# Designing a minibinder against Porphyromonas RimP

Our target was RimP from Porphyromonas, a protein that helps bacterial ribosomes mature. The site combined a central loop, neighboring strands and the end of the chain.

Here is the target sequence: MSLDTAIIEKYIQELLSPEEFIVKITLSPSNDIDVIIDSEKGITIERCVTLSKEFEKSFNRDETDFSLQIGSACLTSPFSHPRQYQKHIGKPVRVITKEGVRFDGVLKSYNENSFCVVCSELVKSPDGRHRKRHYQDVEHIFRYEEIKSTTYRFD

We started from this 86-residue minibinder: GFPKLERIAKEIIKELNGKNENIENLLEFLLKGAKKGNVKNMELIKKDLKKQKVSVMRDKKVLKLLDKLLKVIEKEIKEVERRQSQ

Backbone model:
């Protein structure tokens, strides 16, 4: 049986619990398999090791030589799955749109199609005065297809 | 600031030399925070570095340096907390 990402996805998916999901699968021409798993509650290194052992049982290495790494999504990686937003509700995020516009705010909510970020934005003075700075929370709703990246924001 | 922490982090980045983007990015944020004295981000980065150890299990030198760094991060967090309680 030759490796491809669809076959790898099928085997991994059968091993996952309902809270777990595949973030990314990469297969190199030399059969280096890299799988990123995440869950809404977070995933442990011990779980990644268990998954690796179970996947190894599914494949006959005599027919196909491969290397395997199963890990968790990194804190600094852009979100690539709507379910990754769950852990970040109430957390600082940075959104960069496909037009290159940056929004720094707090993730309020998400669903399968969109998410909402609350940004603190400077209120323009109606009388033109600049002695006071007033900030107002503004909700921004983004569809995932509008977004280049969403990342956790340090600071 | 945090000279021991920064030195070890820079050594790991040099050793990885672009081969592990996740760990290298975490360490760059660690260095940025260390220059500002920001302990809050150090705890988050420490936790995620522990999870990313799976990606360097076969690199004994990097793993040793990473374990050393994790101990230093924890020590520095405790020292800052001790000073703030005085």

The binder's second and third helices lay against the target from Ser72 to Ser77, and against its Tyr152 and Phe154. Every structure and binding change you will see was computed, with nothing measured in the lab. Each mutant was built on, and compared with, the best design so far, which we'll call the template.

1. Now, when it came to Phe29Tyr and Met57Leu, predicted binding got better, and both edits entered the template. Tyr29, in helix 2, touched target Thr76 and Phe154 as phenylalanine had, while loop position 57 had no lasting contact either way. The contacts did not explain the gain.

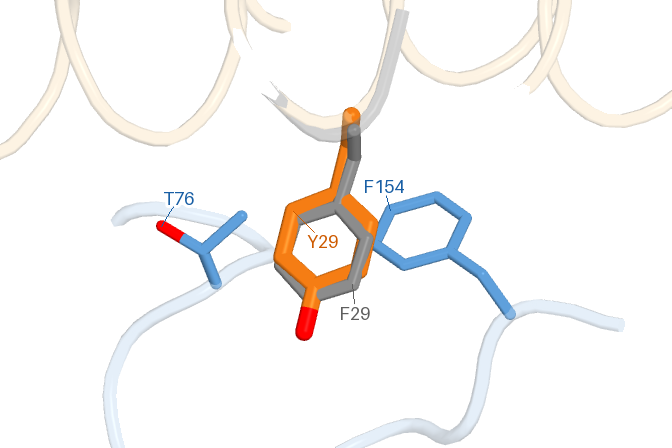
Phe29Tyr by target Thr76 and Phe154, with the old side chain gray, the new orange and the target blue. In every panel, a dashed line is a polar contact in that particular model; the text counts only contacts that most of the models share.

2. Think of Tyr29Arg with Gln52Ala as a large downgrade to predicted binding. The mutant could not be placed reliably. It gave up an aromatic ring and, in helix 3, an amide that had hydrogen-bonded to the target's Ser72 backbone; either loss may have mattered.

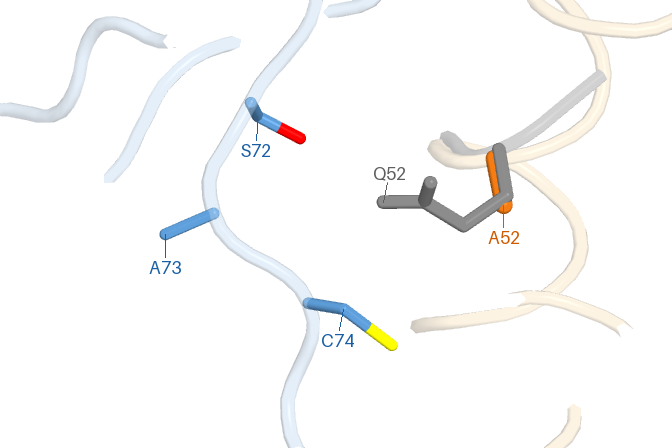
Gln52Ala, overlaid on the earlier pose, by target Ser72 to Cys74.

3. Predicted binding after Leu44Tyr and Val54Leu: sharply reduced. In helix 3, Leu44 had rested against target Tyr152, and Val54 against target Ile45. Larger side chains may have crowded these spots, but no trustworthy complex emerged to show it.

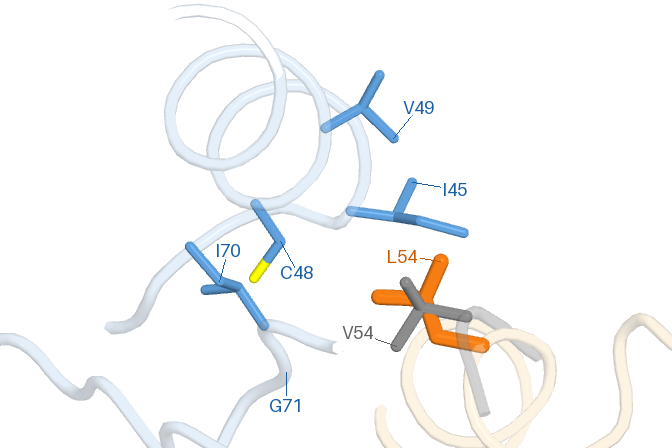
Val54Leu by target Ile45, Cys48 and Ile70.

4. The Asn41Asp, Glu43Lys mutant was predicted to bind more strongly than the template, and replaced it. Asp41, in helix 3, stayed against target Phe154 and added a hydrogen bond to the target's Asp155 backbone. That bond plausibly helped, although position 43, with no stable contact before or after, could have contributed indirectly.

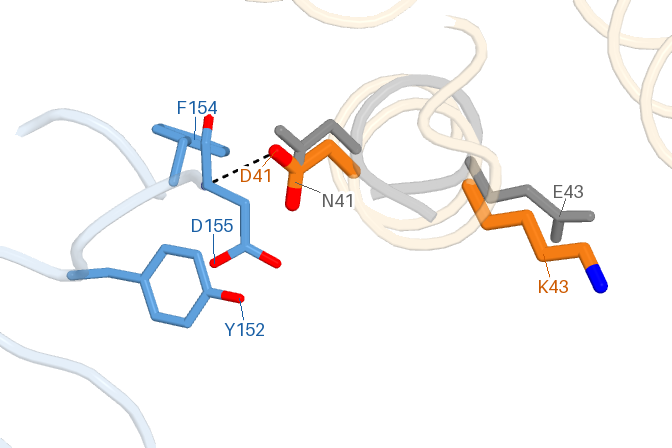
Asn41Asp and Glu43Lys with target Tyr152, Phe154 and Asp155.

5. Tyr29Ile with Asp41Leu was very unfavorable for modelled binding. Both new side chains still reached target Phe154, but position 29 let go of target Thr76, and position 41 lost its hydrogen bond. Binder Gln52 also lost a bond to target Ser72. Nonpolar contact alone was apparently not enough.

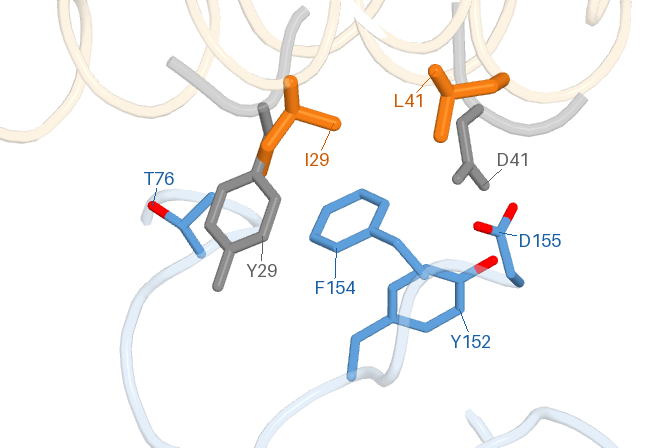
Asp41Leu and Tyr29Ile by target Thr76, Phe154 and Asp155.

6. Following Lys36His and Leu44Trp, computed binding was greatly reduced. Lys36, in helix 2, had bonded to the target's Asp155 backbone; the shorter histidine made no lasting contact. Position 44 left target Tyr152 for target Leu75, His88 and Lys91, perhaps because tryptophan did not fit leucine's place.

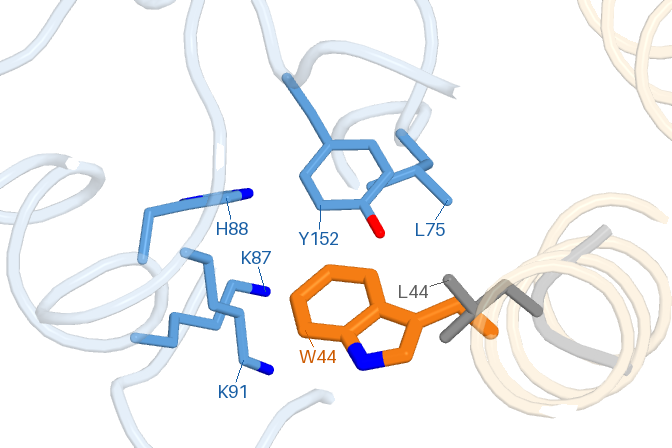
Leu44Trp by target Leu75, His88, Lys91 and Tyr152.

7. When it came to Leu26Ile and Asp41Tyr, predicted binding got much worse, and the binder's placement became uncertain. Leu26, in helix 2, had nestled against target Cys74 and Thr76. Isoleucine's different branching may have spoiled that fit, or tyrosine may have cost Asp41's hydrogen bond.

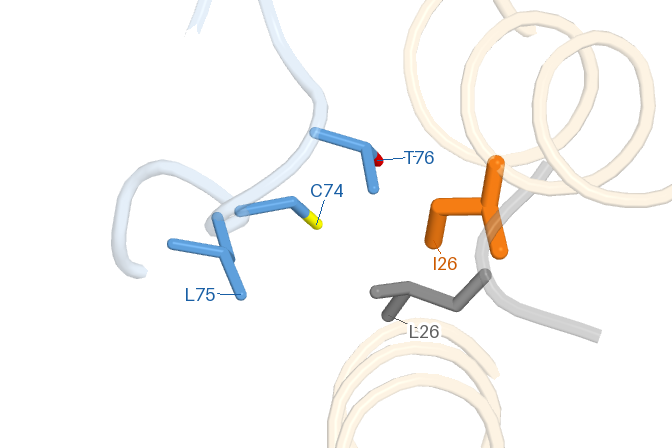
Leu26Ile by target Cys74 to Thr76.

8. Think of Leu26His with Ile45Val as a steep downgrade to modelled binding. With no dependable structure, we could only infer the cause: histidine brought polarity to a nonpolar contact, and valine shortened a helix 3 side chain that had touched target Phe154.

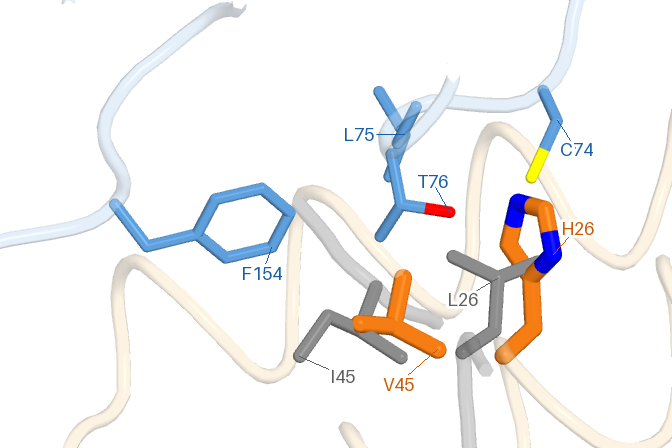
Leu26His and Ile45Val by target Cys74, Thr76 and Phe154.

9. Expected binding after Asn22Lys and Val54Leu: much reduced. Position 22, in helix 2, still met target Cys74 but lost its hydrogen bond to target Ser77, and binder Gln52 stopped bonding to target Ser72. Leu54 reached target Cys48 as well as Ile45, but extra packing seemingly could not cover those polar losses.

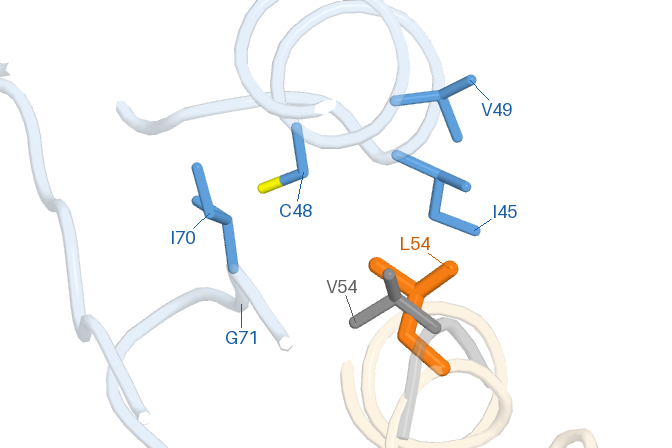
Val54Leu with target Ile45, Cys48 and Val49.

10. The Tyr29Trp, Leu44Phe mutant was predicted to bind far less strongly than the template. No reliable arrangement was found. Both edits added bulk, position 29 at target Thr76 and Phe154 and position 44 at target Tyr152, so limited room was a possible cause.

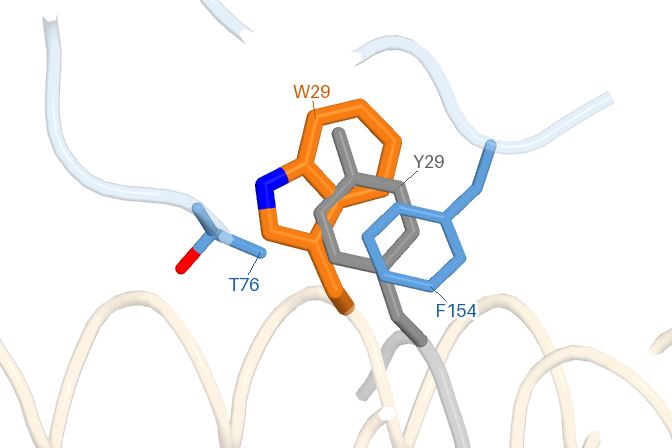
Tyr29Trp by target Thr76 and Phe154.

11. Asn22Glu with Tyr29Lys was strongly unfavorable for predicted binding, leaving the complex unresolved. Charged side chains replaced the amide bonded to target Ser77 and the ring against target Phe154, and those uncharged partners probably offered little reward for burying a charge.

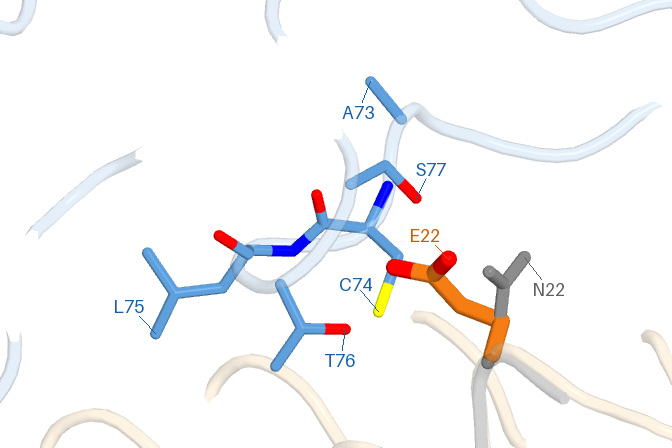
Asn22Glu, overlaid on the earlier pose, by target Cys74 and Ser77.

12. Following Asn22Ile and Lys51Trp, computed binding fell steeply, and the mutant could not be positioned with confidence. Lys51, in helix 3, had sat near target Lys87, so removing it could have eased repulsion. Perhaps tryptophan was too large, or isoleucine's inability to hydrogen-bond to target Ser77 outweighed any relief.

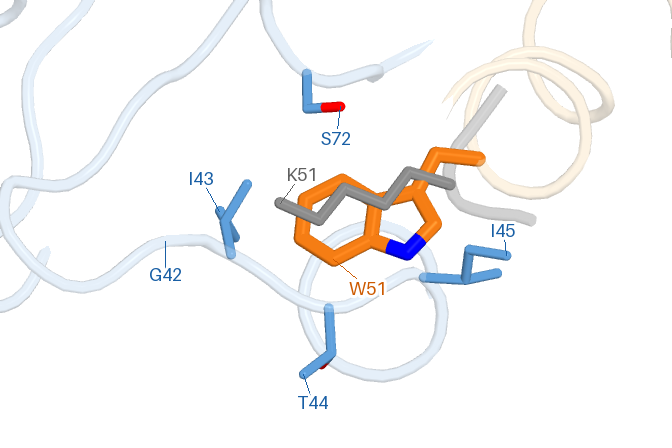
Lys51Trp by target Ile43, Ile45 and Ser72.

13. Now, with Asp41Ser and Asp48Leu, predicted binding got far worse. These helix 3 aspartates had bonded to the target backbone at Asp155 and Leu75, respectively. The new geometry was uncertain, but serine has less reach, and a leucine side chain cannot accept a hydrogen bond.

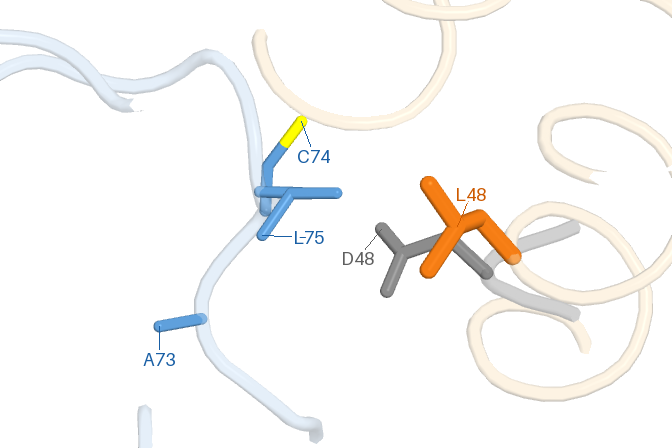
Asp48Leu by target Ala73 to Leu75.

14. Think of Asp48Glu with Lys53Arg as an upgrade to predicted binding; both went into the template. Glu48 kept the contacts with target Cys74 and Leu75, backbone bond included, while position 53 lost a glancing touch on target Ile45. Nearby, binder Lys51 left target Lys87 to meet target Ile45 and bond to the target's Ile43 backbone. Binder Val54 traded target Ile45 for a backbone bond to target Gln69, and binder Gln52 lost one bond to target Ser72. The longer glutamate may have let the helix resettle, though neither edit was tested alone.

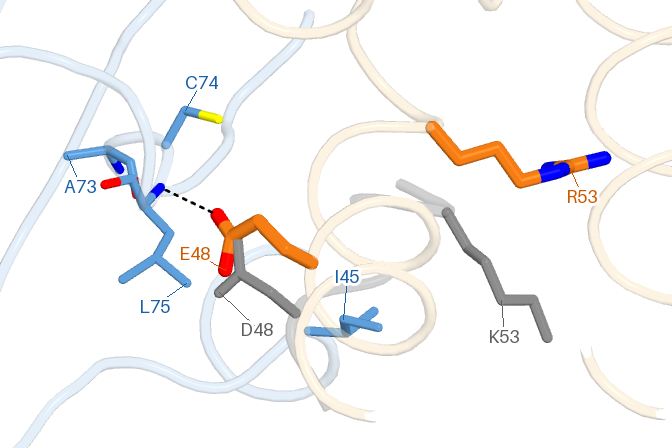
Asp48Glu and Lys53Arg with target Ile45, Cys74 and Leu75.

15. Modelled binding after Ile45Val and Gln52Glu: greatly reduced. Val45 still touched target Phe154, and Glu52 target Cys74, but position 52's bond to the target's Ser72 backbone vanished. Unlike glutamine, glutamate cannot donate a hydrogen bond to a carbonyl, which may explain part of the drop.

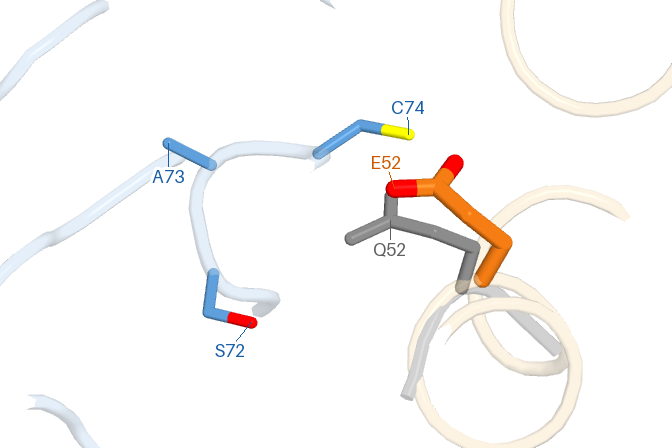
Gln52Glu by target Ser72 to Cys74.

16. The Glu48Phe, Arg58Tyr mutant was expected to bind much less strongly than the template. Arg58, in a loop, had formed salt bridges with target Asp32 and Asp34 and hydrogen bonds with target Ile33, Ser67 and Gln69. No convincing complex emerged; presumably neutral rings could not replace that network or Glu48's bond to the target backbone.

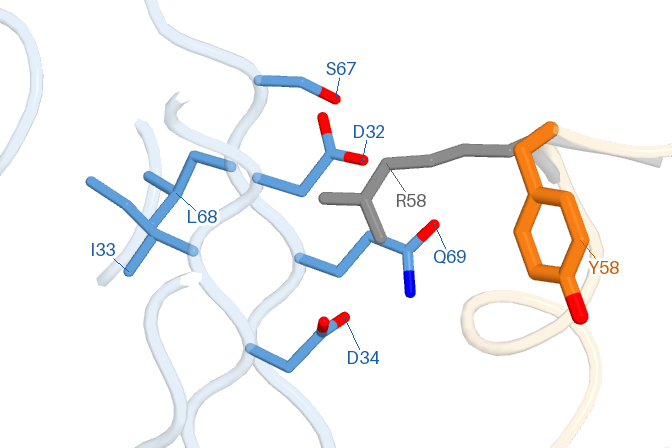
Arg58Tyr, overlaid on the earlier pose, by target Asp32, Asp34 and Gln69.

17. Asp41Arg with Arg58Met was highly unfavorable for computed binding. At target Asp155, Arg41 exchanged a backbone bond and a like-charge pairing for a salt bridge. Uncharged Met58, however, kept none of arginine's contacts, probably the greater cost.

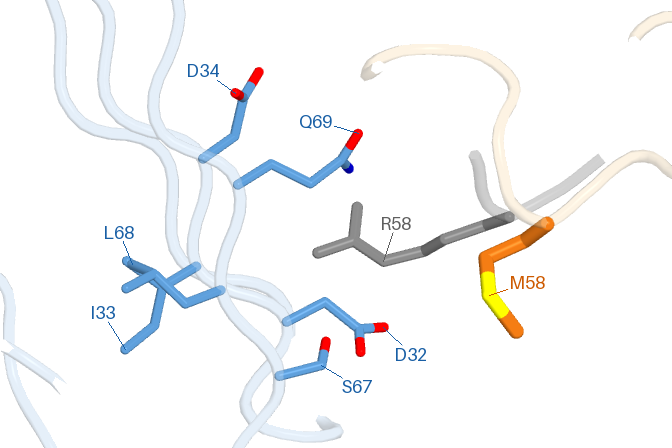
Arg58Met by target Asp32, Asp34, Ser67 and Gln69.

18. Following Asn38Lys and Lys51Phe, predicted binding was much reduced. Loop position 38 went from grazing target Asp155 to bonding with its backbone, while binder Asp41 lost its own bond there. Phe51 spread over target Ile43, Thr44, Ile45 and Ser72 without lysine's hydrogen bond, and binder Arg58 released the target's Ser67 backbone. The new contacts may have displaced more useful ones.

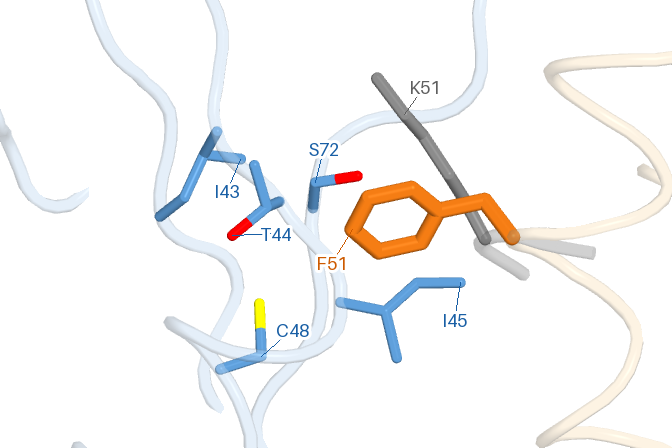
Lys51Phe by target Ile43, Thr44, Ile45 and Ser72.

That left mutant 14 as the best design, carrying Phe29Tyr, Asn41Asp, Glu43Lys, Asp48Glu, Lys53Arg and Met57Leu. Its interface was confidently modelled, and its predicted binding was far better than the starting design's.

Here is its sequence: GFPKLERIAKEIIKELNGKNENIENLLEYLLKGAKKGNVKDMKLIKKELKKQRVSVLRDKKVLKLLDKLLKVIEKEIKEVERRQSQ

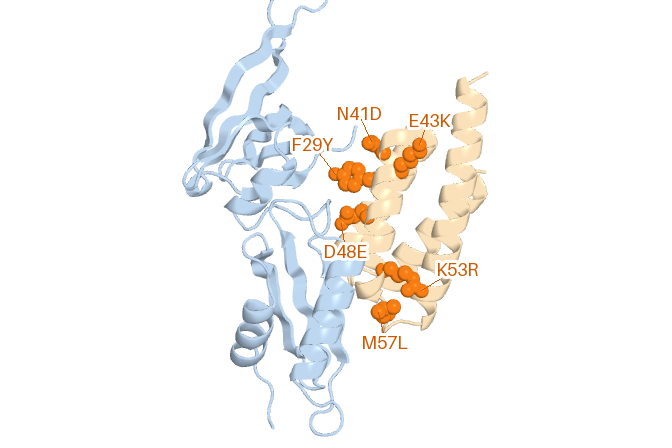
The final complex, with the target pale blue, the binder pale orange and the changed side chains as orange spheres.

So what does this target want? Edits always came in pairs, so preferences at single positions are inferences. The predictions favored a closely fitted, largely nonpolar center: binder Leu26, Tyr29, Leu44 and Ile45 against target Cys74, Thr76, Tyr152 and Phe154. Around it, they favored binder side chains that hydrogen-bond, mostly to target backbone: amides at 22 and 52, acids at 41 and 48, and lysines at 36 and 51. They also favored keeping binder Arg58 against target Asp32 and Asp34. They argued against bulkier rings or charges in the center, and against trading the surrounding hydrogen bonds for extra hydrophobic contact.